# Mutations in a nanobody designed against an ester cyclase

The target was an ester cyclase from Actinomycetes.

Target sequence: MGDPGGPKHGIPAALEFYRQLCKDFRAEKEERTHTYYSEDAVTIENAMTGTVPNSFMGLPGNGRRISFRILHVFEFRDGRISRENVWLDGASIVAQLTAPAQAG

Starting nanobody (VHH), numbered sequentially along the chain: QVQLVQSGGGLVQAGGSLRLSCAASVRILDLIAIGWYRQAPGKQRELVADILRTGLRSYADSGKGRFTISRDNAKNTVYLQMNRLKPEDTAVYYCHARYTPNPEDTAWGQGTQVTVSS

Predicted structure:
Amino acid sequence: MGDPGGPKHGIPAALEFYRQLCKDFRAEKEERTHTYYSEDAVTIENAMTGTVPNSFMGLPGNGRRISFRILHVFEFRDGRISRENVWLDGASIVAQLTAPAQAG
Amino acid sequence: QVQLVQSGGGLVQAGGSLRLSCAASVRILDLIAIGWYRQAPGKQRELVADILRTGLRSYADSGKGRFTISRDNAKNTVYLQMNRLKPEDTAVYYCHARYTPNPEDTAWGQGTQVTVSS
């Protein structure tokens, strides 16, 4: 059973997404909150809390602390990972990064 | 069919450090997740830390700030650095990997004893 030639470009994009996340976001808490199984996929949710020293999603962070969730979906074909997608709760992130500054 | 070979562990005084290693028989990037569970006598096996294929890490509260998971994809190896060890960290530590959508299709290492003396 060979490696399928499927959507490997989705897989490299997930790795690049995470590389960029590590540049933009300084994690303080990283928690696995949910794992869901379906016939040909695994969905994994993590909760993240940390700071954005410079920018994130094109928005200034100015050291703000934010919390958000990351959802990973791993799809399988012929017993091997064929696709990996990553989502953030972007509306919440934008709301947190664009809110008026709070006194400490 | 994924095999996990553990090394490290042993006896250490409280406040000490240990590094655990786990080598996989396949590439780390072919796994959904790889990491560490532990089981103290009379307790259920609990997650300590793991790392997803993307590199995203997760930590249990019990070791947060003291334990760090890392990986070397070229060597197919994951590491758990345990600092400021406490007697309550005494347990058998198991490397664990998930690689299919079936929740029962996982791989476990044979376990390594970590004992922290007061």
């Amino acid at each position: 059973m060979g490696d399928p030639g499927g959507p490997k470009h989705g897989i490299p994009a997930a790795l690049e997404f995470y590389r960029q996340l590590c540049k933009d976001f300084r994690a303080e808490k990283e928690e696995r909150t949910h794992t869901y199984y379906s016939e040909d996929a695994v969905t994994i949710e993590n909760a993240m809390t940390g700071t954005v020293p410079n920018s994130f999603m094109g928005l200034p962070g100015n050291g703000r602390r934010i919390s958000f969730r990351i959802l990973h979906v791993f799809e399988f074909r012929d017993g091997r990972i064929s696709r990996e997608n990553v989502w953030l709760d972007g509306a919440s992130i934008v709301a947190q990064l664009t809110a008026p500054a709070q006194a400490g | 069919q994924v095999q996990l070979v553990q090394s490290g562990g042993g006896l250490v005084q409280a406040g000490g450090s240990l590094r655990l290693s786990c080598a996989a028989s396949v590439r780390i990037l072919d796994l959904i997740a790889i990491g560490w569970y532990r089981q103290a006598p009379g307790k259920q096996r609990e997650l300590v830390a793991d790392i997803l294929r993307t590199g995203l890490r997760s930590y249990a509260d019990s070791g947060k700030g003291r334990f760090t998971i890392s990986r070397d994809n070229a060597k197919n190896t994951v590491y758990l650095q345990m600092n400021r060890l406490k007697p309550e960290d005494t347990a058998v530590y198991y490397c664990h990997a998930r690689y299919t959508p079936n929740p029962e299709d996982t791989a476990w290492g044979q376990g390594t004893q970590v004992t922290v003396s007061s």

All structures and effects on binding were computed estimates, and none was tested experimentally.

1. The first variant put lysine in place of Leu56, a CDR2 residue that lay against the target's Tyr18, Asn46, Met48, Ile70 and His72. Following this mutation, the nanobody was predicted to bind much more weakly than the starting design. No reliable binding pose emerged, but the likely problem was the cost of burying a charge in a largely hydrophobic pocket.

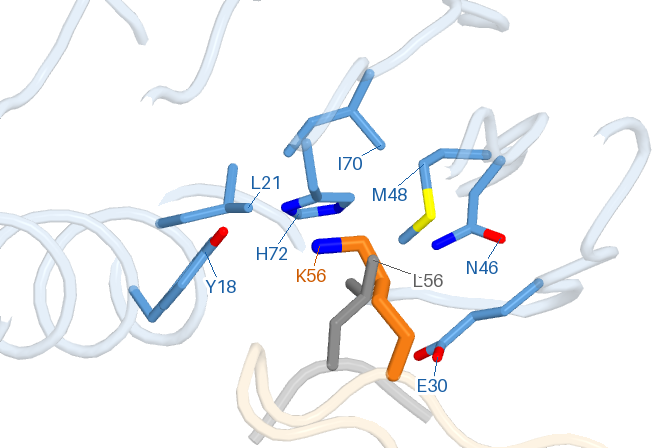
Lysine (orange) in place of Leu56 (gray), with target residues including Tyr18, Met48, Ile70 and His72 in blue. The close-ups each come from a single predicted structure, whose polar contacts are dashed; the description keeps to bonds found in a majority of the models.

2. Asparagine was tried in place of Arg57 in CDR2, which formed a salt bridge with target Glu30. The change seemed to hurt predicted binding badly. Asn57 only grazed the target's Glu30 and Arg32, and among other shifts, binder Thr54 lost its hydrogen bond to target His72. Giving up the Glu30 interaction with nothing to replace it may have unsettled the loop.

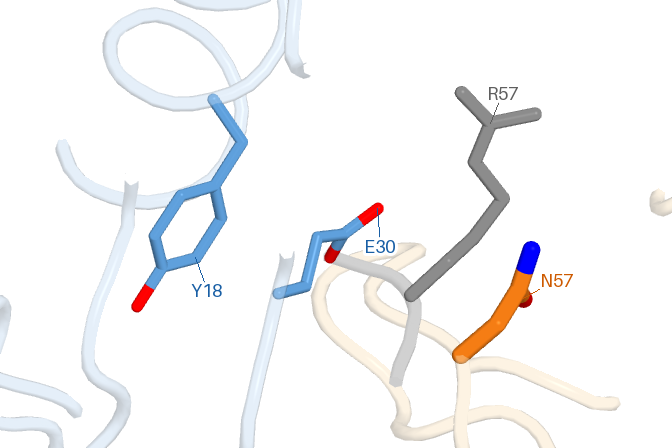
Asparagine in place of Arg57, near target Tyr18 and Glu30.

3. Serine went in place of Thr100, a CDR3 residue in marginal contact with the target's Val42 and Phe76. If tested, this variant would be expected to come out ahead of the starting design, and it became the running best. Ser100 touched the same residues just as lightly, so the contacts did not explain the gain.

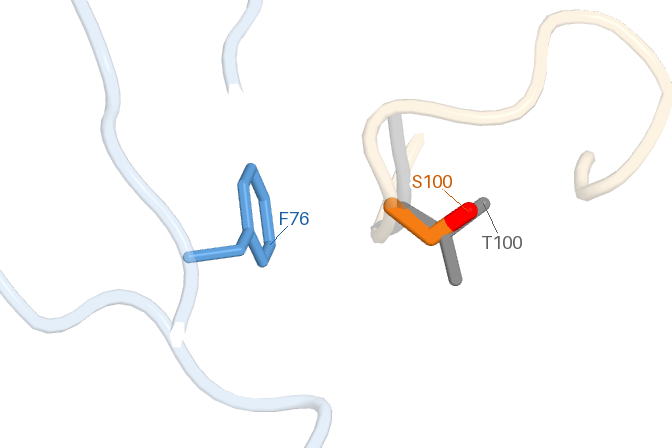
Serine in place of Thr100, beside target Phe76.

4. This variant combined valine in place of Ile32 in CDR1 with leucine in place of Arg98 in CDR3. Ile32 had rested on the target's Val42, Phe74 and Phe76, while Arg98 had lain against target Tyr37 and hydrogen-bonded to it. Following both mutations, modeled binding was stronger, and the pair was carried forward. Val32 kept both phenylalanines, Leu98 took over Val42, and binder Ser58 lost hydrogen bonds to the target's Arg32 and Asn46. The two aliphatic side chains may have shared the hydrophobic patch more comfortably, though neither could be credited alone.

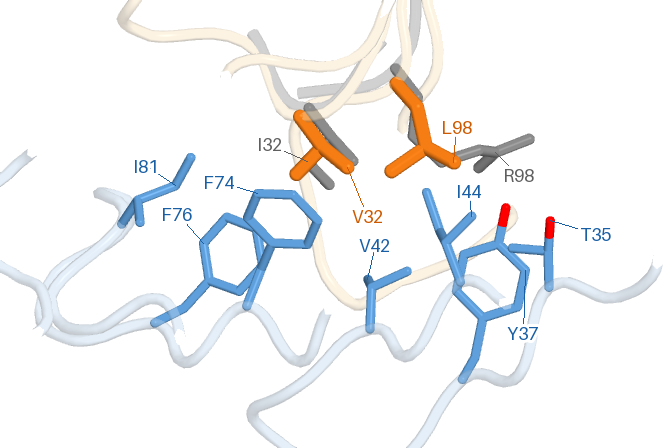
Valine in place of Ile32 and leucine in place of Arg98, with target Tyr37, Val42, Phe74 and Phe76.

5. Alanine was put in place of Leu56, which still occupied the pocket formed by the target's Tyr18, Asn46, Met48, Ile70 and His72. The mutation appeared to harm computed binding. Ala56 reached only Tyr18, and binder Gly55 lost its backbone hydrogen bond to that residue. A methyl group was probably too small to fill the space.

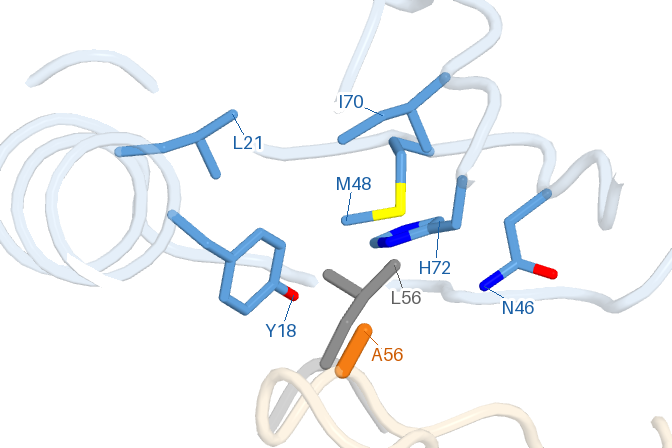
Alanine in place of Leu56, among target Tyr18, Asn46, Met48, Ile70 and His72.

6. The next variant had tryptophan in place of Leu98, which sat against target Val42. In a test, it would be expected to fall far behind the running best. Trp98 spread across the target's Thr35, Tyr37, Val42 and Ile44, but binder Thr54 lost its hydrogen bond to target His72, and binder Ser58 came away from target Glu31 and Arg32. The bulky ring seemed to gain its contacts at the expense of CDR2.

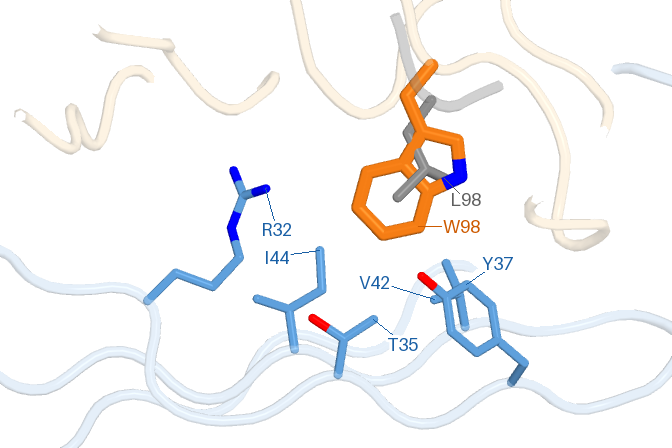
Tryptophan in place of Leu98, with target Thr35, Tyr37, Val42 and Ile44.

7. Threonine in place of Val32 was paired with arginine in place of Tyr99 in CDR3. Val32 had contacted the target's Phe74 and Phe76, whereas Tyr99 had only brushed Phe76. After these mutations, predicted binding was much weaker. Thr32 retained Phe74 alone, Arg99 remained peripheral, and binder Leu98 lost target Val42. A hydroxyl may have suited the aromatic patch poorly, but the arginine could also have contributed.

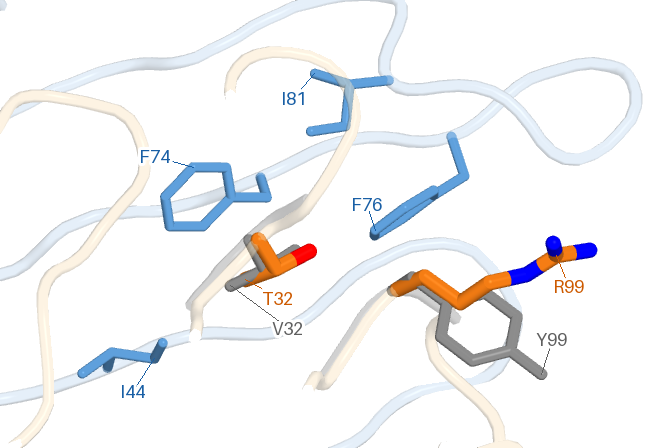
Threonine in place of Val32 and arginine in place of Tyr99, near target Phe74 and Phe76.

8. Leucine was tried in place of Val32, the binder's contact with target Phe74 and Phe76. This change seemed to weaken modeled binding. Leu32 kept both rings and added the target's Val42 and Ile81, while binder Leu98 lost Val42. The longer side chain may have crowded out its neighbor, so that touching more of the target did not mean fitting it better.

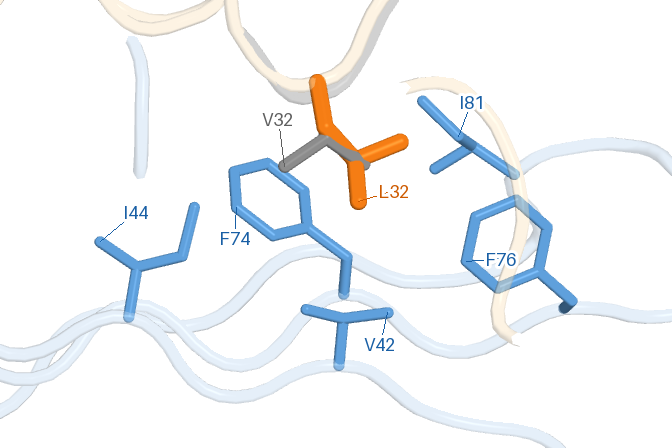
Leucine in place of Val32, with target Val42, Phe74, Phe76 and Ile81.

9. Lysine went in place of Ser58 in CDR2, which lay along the target's Glu31 and Arg32. If tested, this variant should trail the running best by a wide margin, according to the prediction. Lys58 kept those neighbors, but the backbone hydrogen bond between binder Tyr59 and target Glu30 disappeared, as did the salt bridge between binder Asp61 and target Lys29. A long, positive side chain beside Arg32 probably pushed the two backbones apart.

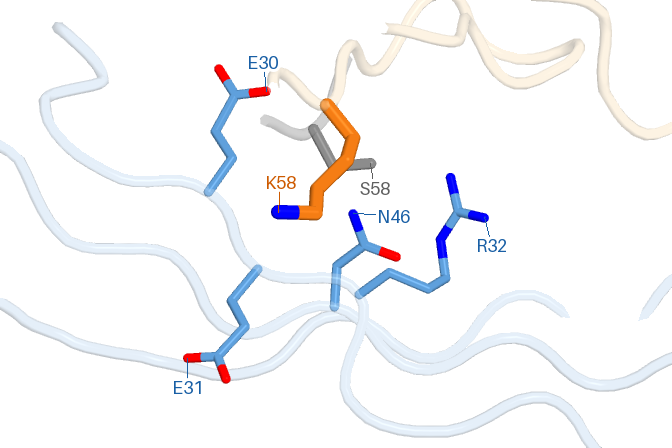
Lysine in place of Ser58, beside target Glu30, Glu31 and Arg32.

10. Tyrosine was put in place of Arg57, which in the running best only skimmed the target's Tyr18 and Glu30. Following this mutation, the nanobody was predicted to bind more weakly. Tyr57 made glancing contact with the same residues and target Asn46. The ring found no firm partner, but the contacts gave no clear reason for the decline.

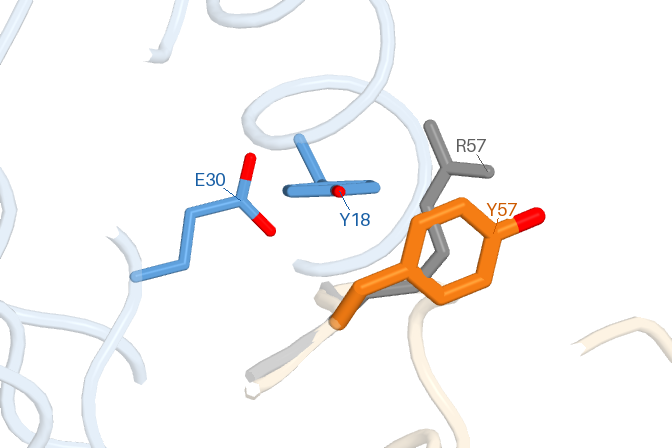
Tyrosine in place of Arg57, near target Tyr18 and Glu30.

11. This variant had valine in place of Leu56 and threonine in place of Asn102 in CDR3. Leu56 had filled the target pocket around Tyr18, Met48 and Ile70, and Asn102 had grazed target Tyr37. Together the changes seemed to do little to predicted binding, and neither was kept. Val56 held the target's Tyr18, Asn46 and His72 without reaching Met48 or Ile70, and Thr102 made no lasting contact. Valine may have filled enough of the pocket, unless the second mutation masked a loss.

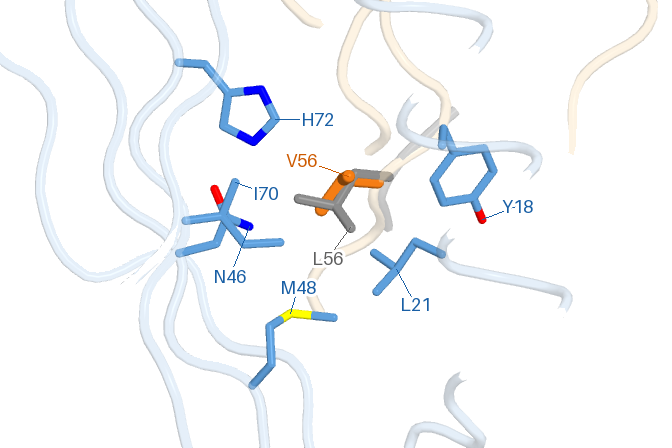
Valine in place of Leu56, among target Tyr18, Asn46, Met48, Ile70 and His72.

12. Methionine was tried in place of Ser100, which lightly touched the target's Tyr37, Val42 and Phe76. If tested, it would be expected to finish about level with the running best, so serine stayed. Met100 reached target Gly79 without evident benefit, suggesting that the position had room for a longer side chain but no need of one.

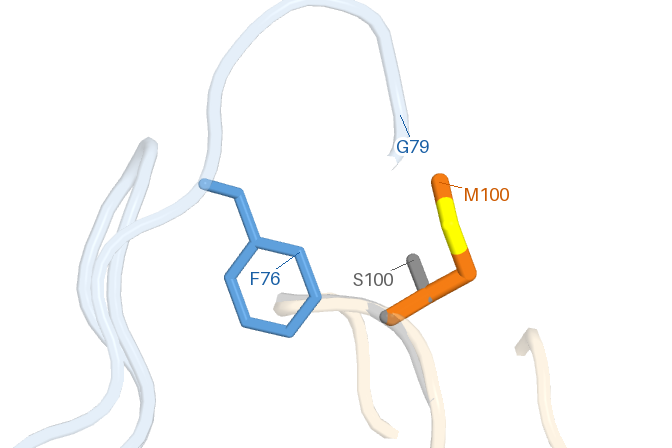
Methionine in place of Ser100, with target Phe76 and Gly79.

13. Leucine in place of Asp30 in CDR1 came with arginine in place of Gly55 in CDR2. Asp30 had scarcely met target Ile81, and the Gly55 backbone had hydrogen-bonded to target Tyr18. With both mutations, computed binding was weaker. Leu30 stayed marginal, Arg55 kept the bond and leaned on Tyr18, and binder Thr54 lost contact with target Ala14. The CDR2 turn may have needed glycine's backbone freedom, although the two effects could not be separated.

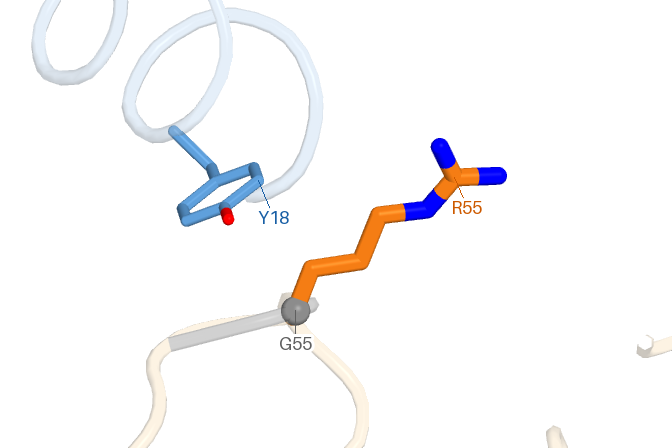
Arginine in place of Gly55, beside target Tyr18.

14. Threonine went in place of Arg57, still only loosely associated with the target's Tyr18 and Glu30. The change appeared to leave modeled binding about the same, and arginine was retained. Thr57 formed a hydrogen bond to Glu30. That polar link, which neither asparagine nor tyrosine had made, may explain why threonine could stand in for the charged residue.

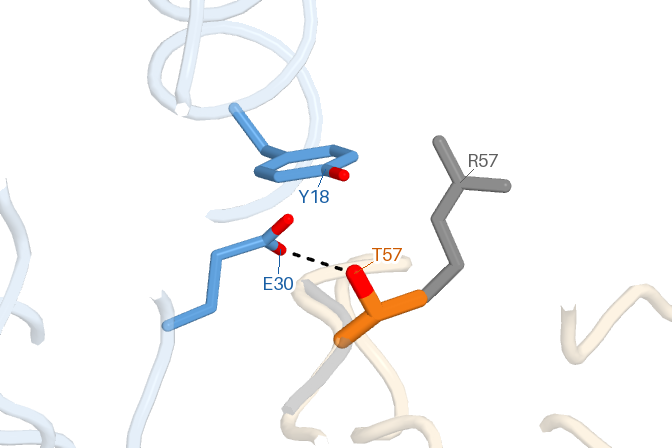
Threonine in place of Arg57, near target Tyr18 and Glu30.

15. Tryptophan was put in place of Leu52, a CDR2 residue seated on the target's Ile44 and His72. In an experiment, this variant would be expected to come out far behind the running best. Trp52 added the target's Arg32 and Asn46, but binder Thr54 lost its hydrogen bond to His72, and binder Leu56 and Ser58 lost target Ile70 and Glu31, respectively. The large ring probably wedged the rest of the loop out of position.

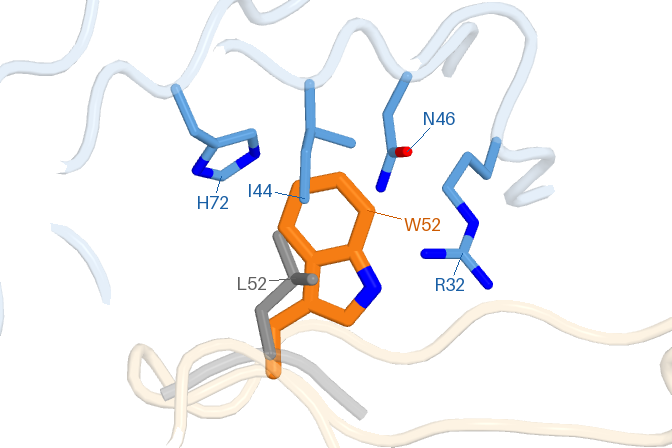
Tryptophan in place of Leu52, with target Arg32, Ile44, Asn46 and His72.

16. Serine was tried in place of Thr54 in CDR2, which touched the target's Ala14, Tyr18 and His72 and hydrogen-bonded to the histidine. Following this mutation, the nanobody was predicted to bind more strongly, and the variant became the running best. Ser54 preserved the hydrogen bond and the Ala14 contact but no longer pressed against Tyr18 or His72. Removing the methyl group may have eased crowding while keeping the useful hydroxyl.

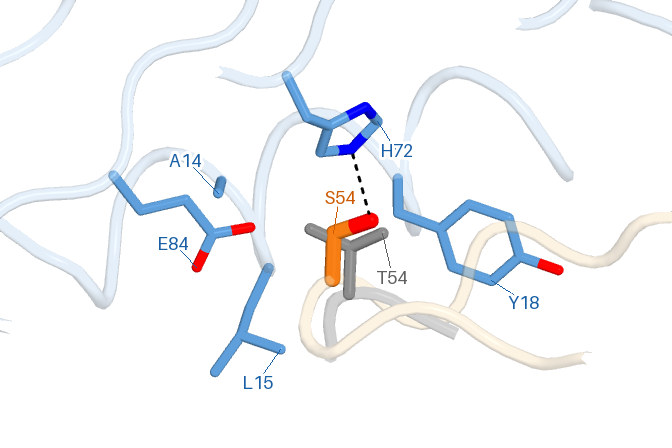
Serine in place of Thr54, with target Ala14, Tyr18 and His72.

The best design overall carried valine in place of Ile32, serine in place of Thr54, leucine in place of Arg98 and serine in place of Thr100. Its interface was modeled with confidence, and it was predicted to bind far better than the starting nanobody.

Final sequence: QVQLVQSGGGLVQAGGSLRLSCAASVRILDLVAIGWYRQAPGKQRELVADILRSGLRSYADSGKGRFTISRDNAKNTVYLQMNRLKPEDTAVYYCHALYSPNPEDTAWGQGTQVTVSS

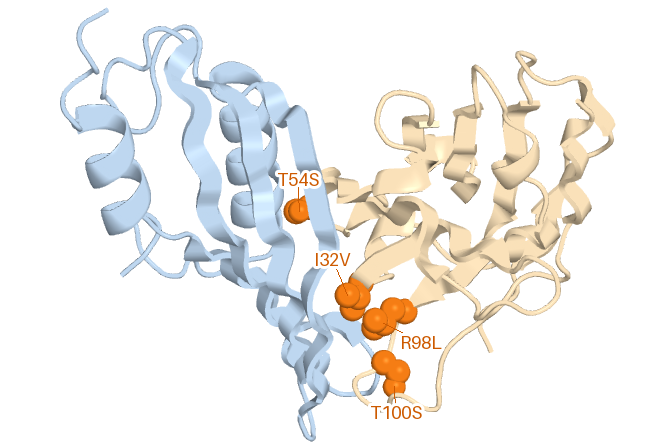
The final complex, with the target in pale blue, the binder in pale orange and the mutated side chains as orange spheres.

Against this target, the predictions favored a closely fitted CDR2, which carried much of the interface. Binder Leu52 suited the target's Ile44 and His72, and binder Leu56 suited the neighboring hydrophobic pocket, where valine was tolerated in a double mutant. Small residues were preferred around them: serine at 54 to hydrogen-bond to His72, serine at 58, and probably glycine at 55. Arginine or threonine served at 57. Salt bridges from binder Asp50 and Arg53 to target Arg32 and Glu84, respectively, and the backbone bond from binder Tyr59 to target Glu30 were present in both the starting and final designs, though these positions were never mutated.

On the target's Val42, Phe74 and Phe76 patch, the predictions favored modest aliphatic side chains, with binder Val32 and Leu98 as a pair. Binder Pro101 and Pro103 covered the adjacent surface, and serine or methionine served at 100. The models argued against tryptophan at 52 or 98, lysine at 56 or 58, alanine at 56, asparagine or tyrosine at 57, and leucine at 32. Larger side chains that gained contacts while displacing their neighbors were predicted to weaken binding.